# Shaping a nanobody against a Bacteroidia nucleotidyltransferase

The target, a nucleotidyltransferase from Bacteroidia or possibly one domain of it: MREDAKDQTRLLHILEAIDNICEFTEGVSFNEYKSNKILRFAIIKNLEIVGEAAYLITKTFRSSYPEIEWDAMIGMRHVLVHGYYQIKDEIVWATIQTELVPLKEKIKQCQTKDSVTNEN

The starting nanobody: QVQLQESGGGLEQPGGSLRLSCATSGVISNYLYMGWYRQAPGKQRELVATFTNGRRPYYADFVEGRFTISRDNAKNTVYLQMNGLRPEDTAVYYCHALSFDSRGYIVYEYWGQGTQVTVSS

The site is mostly helical, with hydrophobic target residues such as Val79, Ile91 and Ala94 and the acidic Glu69 and Glu99. The nanobody meets it mainly through its binding loops, CDR1 to CDR3. Numbering runs sequentially along each chain.

All structures and binding outcomes here are computed predictions, not measurements. Each trial makes replacements in the reference, the best nanobody so far.

## 1. Positions 30 and 33

What happens when CDR1 changes asparagine 30 to leucine and tyrosine 33 to phenylalanine? The design ranks worse. Binder position 30 makes no lasting contact either way. Phe33 still rests against target Ile91 but lacks the hydroxyl that hydrogen-bonded to target Thr95, a possible cost.

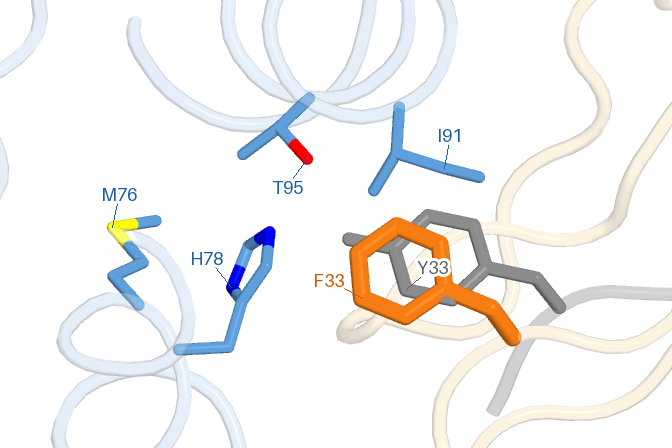
Tyrosine 33 to phenylalanine, with the old side chain gray, the new one orange, and target Met76, His78, Ile91 and Thr95 blue. Here and below, any dashes link polar atoms that lie close in one sampled model; a bond that most other predictions lack is treated as absent in the text.

## 2. Positions 33 and 52

What if tyrosine 33 to phenylalanine comes with threonine 52 to valine in CDR2? The calculation disfavors the pair. Both keep their packing, but hydrogen bonds to target Thr95, Thr98 and Glu99 disappear. Valine has threonine's shape without its hydroxyl, and a new salt bridge from binder Arg55 to target Glu99 apparently cannot compensate.

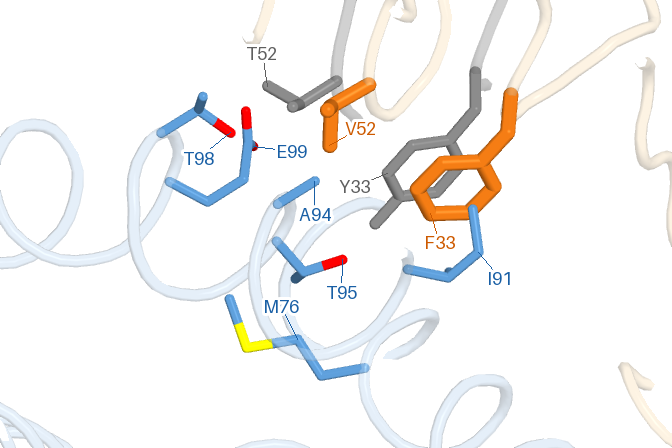
Tyrosine 33 to phenylalanine and threonine 52 to valine, with target Ile91, Thr95, Thr98 and Glu99.

## 3. Positions 33 and 106

And tyrosine 33 to phenylalanine with isoleucine 106 to arginine in CDR3? This is predicted to bind better, and both replacements enter the reference.

The pose shifts. Phe33 trades the Thr95 hydrogen bond for packing against target Met76, alongside Ile91. Binder Leu32 reaches target Ala72 and Gly75, and binder Tyr37 reaches Ile87, while binder Glu109 loses its salt bridge to Lys88. Broader hydrophobic contact may explain the gain. Binder position 106 has no stable contact before or after, so its role is unclear.

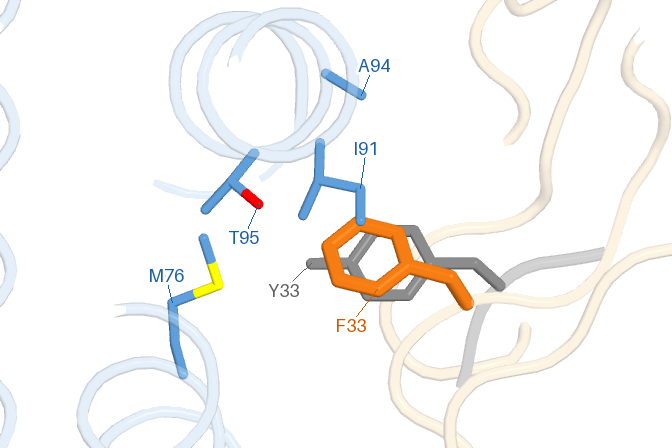
Tyrosine 33 to phenylalanine, with target Met76, Ile91, Ala94 and Thr95.

## 4. Positions 32 and 100

How do leucine 32 to valine and, in CDR3, phenylalanine 100 to leucine fare? They are predicted to destabilize the complex greatly. Val32 no longer reaches target Ala72 and Gly75. Leu100 keeps target Gly75 but lets go of Ile74 and His78. Smaller side chains probably leave this surface poorly covered.

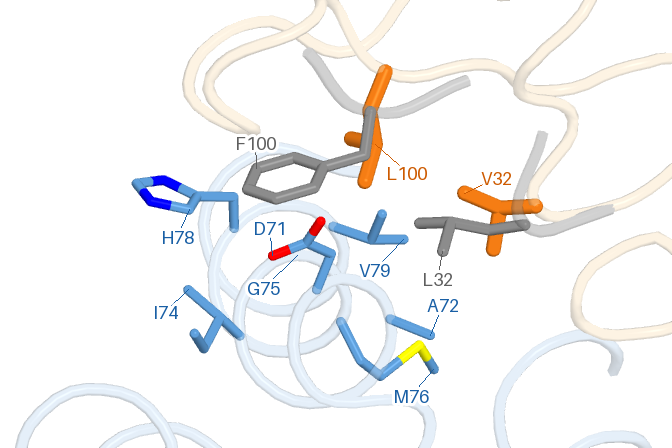
Leucine 32 to valine and phenylalanine 100 to leucine, with target Ala72, Ile74, Gly75 and His78.

## 5. Positions 52 and 105

What about threonine 52 to valine with tyrosine 105 to glutamate in CDR3? The design ranks far worse. Val52 loses the hydrogen bonds to target Thr98 and Glu99, and the packing against Ala94. Tyr105 lay against target Tyr55, Ile74 and His78, whereas glutamate keeps only a backbone hydrogen bond with His78. Either loss could matter.

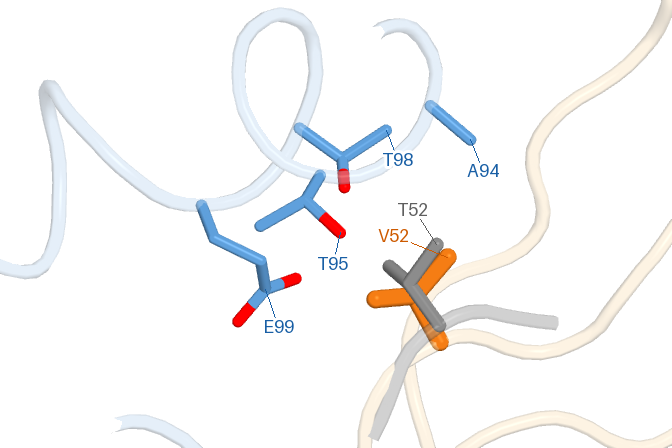
Threonine 52 to valine, with target Ala94, Thr95, Thr98 and Glu99.

## 6. Positions 57 and 105

Suppose tyrosine 105 to glutamate accompanies proline 57 to alanine in CDR2? We get an expected weaker binder. Binder position 57 only grazes target Thr98 either way, though nearby Arg55 loses its salt bridge to target Glu69. Glu105 merely brushes target His78, suggesting that a carboxylate poorly suits the largely hydrophobic patch the ring covered.

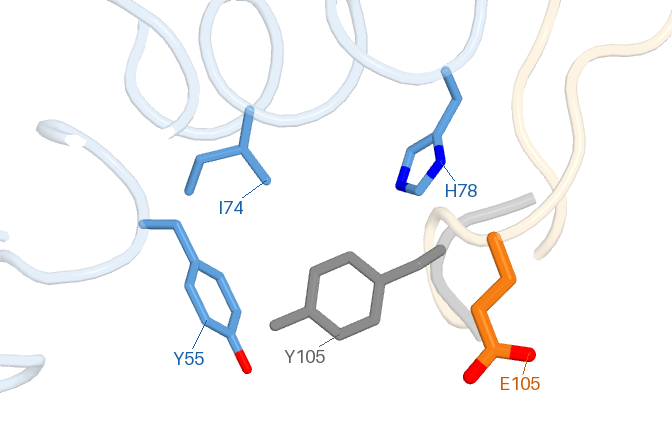
Tyrosine 105 to glutamate, with target Tyr55, Ile74 and His78.

## 7. Positions 56 and 107

What follows from arginine 56 to histidine in CDR2 and valine 107 to glutamine in CDR3? Predicted binding worsens. Arg56 formed salt bridges with target Glu69 and Glu99. Histidine, shorter and mostly neutral, only touches and hydrogen-bonds to Glu99. Polar Gln107 also gives up valine's packing against target His78 and Val79.

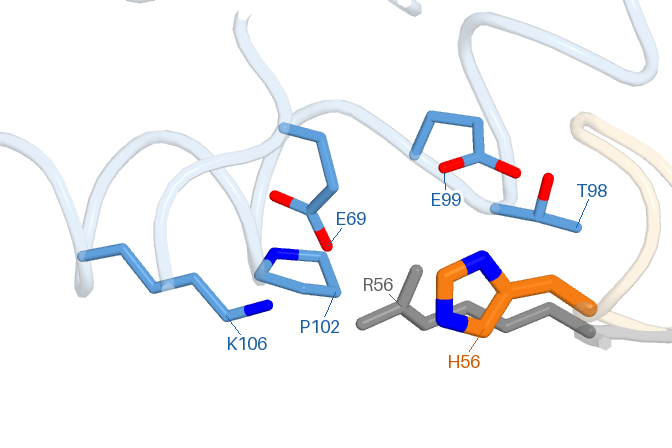
Arginine 56 to histidine, with target Glu69, Thr98, Glu99, Pro102 and Lys106.

## 8. Positions 58 and 98

How does the complex respond to tyrosine 58 to leucine in CDR2 and leucine 98 to phenylalanine in CDR3? The calculation strongly disfavors them. Tyr58 spanned target Trp93, Ala94, Gln97 and Thr98, while Leu98 fitted against Val79 and Ile91. The new pose is too uncertain to read, so lost coverage or crowding can only be guesses.

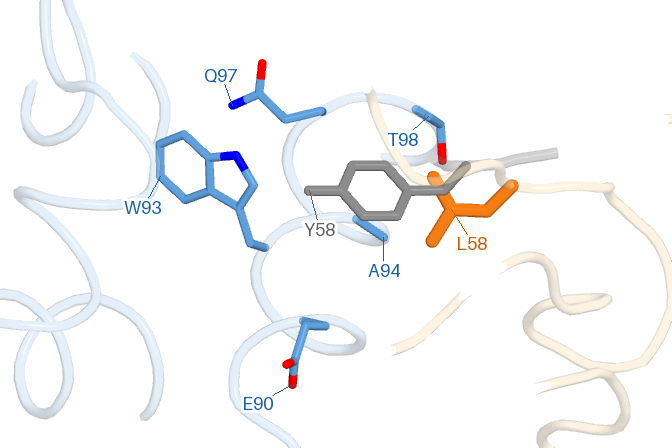
Tyrosine 58 to leucine, with target Trp93, Ala94, Gln97 and Thr98.

## 9. Positions 33 and 98

What of phenylalanine 33 to tyrosine with leucine 98 to glutamate? The design ranks worse. Tyr33 regains the hydrogen bond to target Thr95 and exchanges Met76 for Val79. Glu98 forms a salt bridge with target Lys88 but abandons Val79 and Ile91. The new polar contacts may not repay the lost packing.

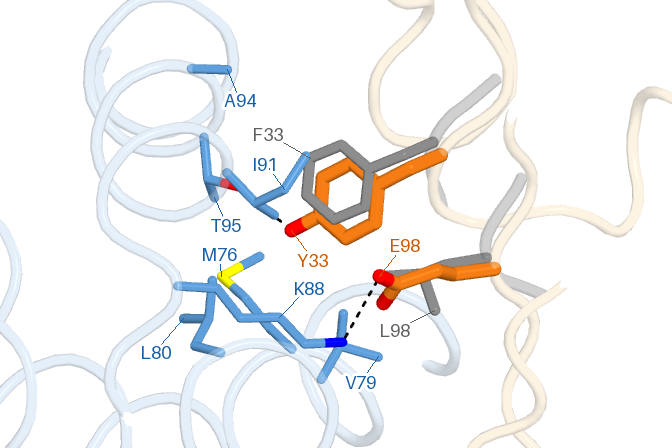
Phenylalanine 33 to tyrosine and leucine 98 to glutamate, with target Met76, Val79, Lys88, Ile91 and Thr95.

## 10. Positions 53 and 100

Where do asparagine 53 to lysine in CDR2 and phenylalanine 100 to histidine lead? To an expected much weaker binder. The pose moves, and Lys53 lies against target Ala72, without asparagine's hydrogen bond to Glu99. The smaller, more polar His100 leaves target Ile74, Gly75 and His78 for Val79. Both loops seem to lose their footing.

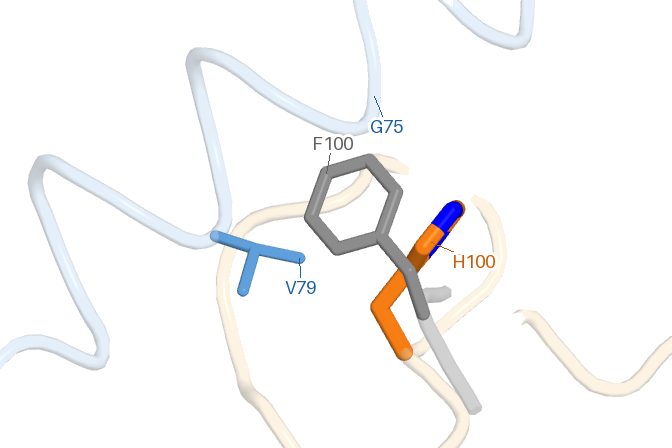
Phenylalanine 100 to histidine, with target Gly75 and Val79 and the old binder superimposed on the new pose.

## 11. Positions 33 and 100

What do phenylalanine 33 to isoleucine and phenylalanine 100 to tyrosine do? They are predicted to destabilize the complex. Ile33 retains target Ile91 but loses Met76. Tyr100 leaves the patch around target Ile74 and only skims Asp71, so an aromatic ring alone may not suffice there.

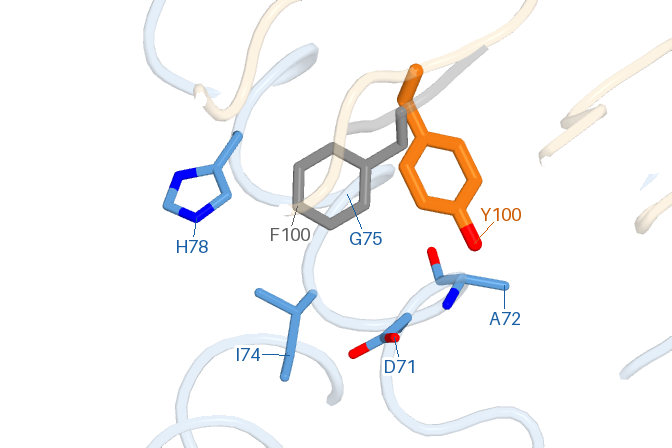
Phenylalanine 100 to tyrosine, with target Asp71, Ile74, Gly75 and His78.

## 12. Positions 34 and 55

How about methionine 34 to glutamate in CDR1 and arginine 55 to lysine in CDR2? The calculation favors them, and both join the reference. Lys55 keeps the salt bridge to target Glu69 and now packs against it too, though still near the like-charged target Lys106. That closer fit may help, but binder position 34, with no persistent contact either way, could contribute indirectly.

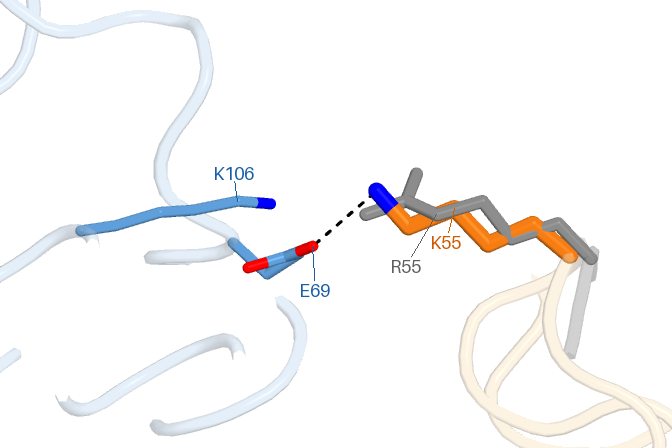
Arginine 55 to lysine, with target Glu69 and Lys106.

## 13. Positions 33 and 105

What results from phenylalanine 33 to methionine and tyrosine 105 to methionine? The ranking is about level, and the reference stays. Met33 holds target Ile91 but not Met76. Met105 preserves the packing against target Tyr55 and Ile74 and adds His78. Flexible hydrophobic chains seem able to stand in for these rings, though a gain might mask a loss.

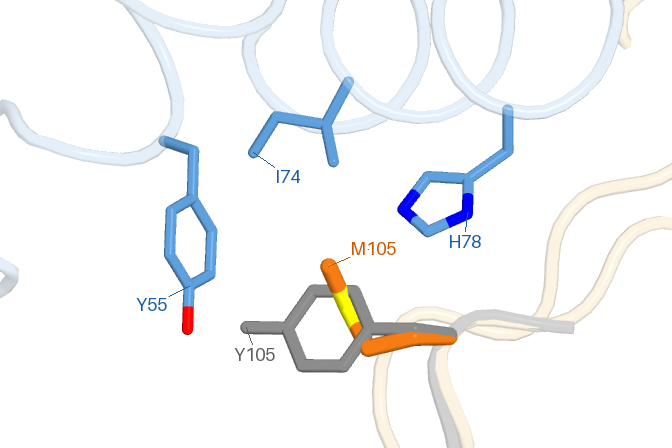
Tyrosine 105 to methionine, with target Tyr55, Ile74 and His78.

## 14. Positions 56 and 100

And arginine 56 to histidine with phenylalanine 100 to leucine? This is predicted to bind worse. His56 hydrogen-bonds to target Glu99, but both salt bridges vanish again. Leu100 touches target Asp71 and Gly75 while missing Ile74 and His78. Charge pairing and coverage may both matter.

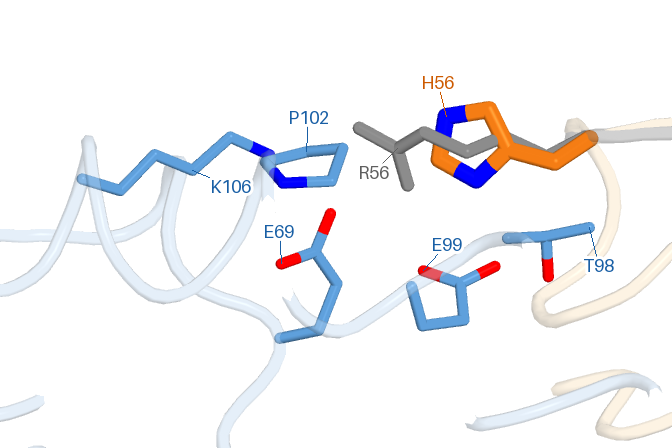
Arginine 56 to histidine, with target Glu69, Thr98, Glu99 and Pro102.

## 15. Positions 100 and 102

What happens in CDR3 with phenylalanine 100 to arginine and serine 102 to isoleucine? The design ranks far worse. Arg100 gives up the ring's packing and only grazes target Asp71 and Gly75, forming no salt bridge. Ile102 loses serine's faint touch on Asp71. Charge appears a poor substitute for the ring.

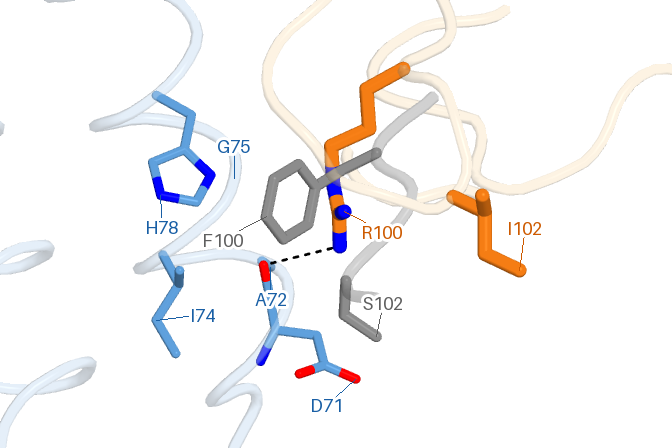
Phenylalanine 100 to arginine and serine 102 to isoleucine, with target Asp71, Ile74, Gly75 and His78.

## What this target wants

The best design comes from trial 12 and ranks far better than the start, with a confidently predicted interface. It carries tyrosine 33 to phenylalanine, methionine 34 to glutamate, arginine 55 to lysine and isoleucine 106 to arginine.

Its sequence: QVQLQESGGGLEQPGGSLRLSCATSGVISNYLFEGWYRQAPGKQRELVATFTNGKRPYYADFVEGRFTISRDNAKNTVYLQMNGLRPEDTAVYYCHALSFDSRGYRVYEYWGQGTQVTVSS

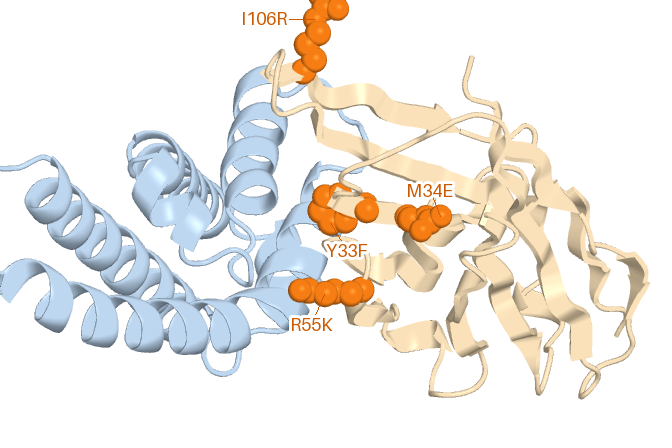
The final complex, with the target pale blue, the binder pale orange and side chains differing from the start as orange spheres.

Because replacements come in pairs, preferences at single positions remain inferences. The predictions favor broad hydrophobic coverage: binder Phe100 over target Ile74, Gly75 and His78, Leu32 over Ala72 and Gly75, and Tyr58 beside Trp93 and Ala94. They also favor keeping the binder's Leu98 and Val107, with tyrosine or methionine at 105. Binder Phe33 suits target Met76 and Ile91, but its outcome depends on the accompanying replacement.

At target Glu69 and Glu99, the predictions favor positive charge from binder Lys55 and Arg56, supported by hydrogen bonds from Thr52 and Asn53. They disfavor removing those charges or hydrogen bonds, putting glutamate at binder position 98 or 105, and every tested substitute for Phe100.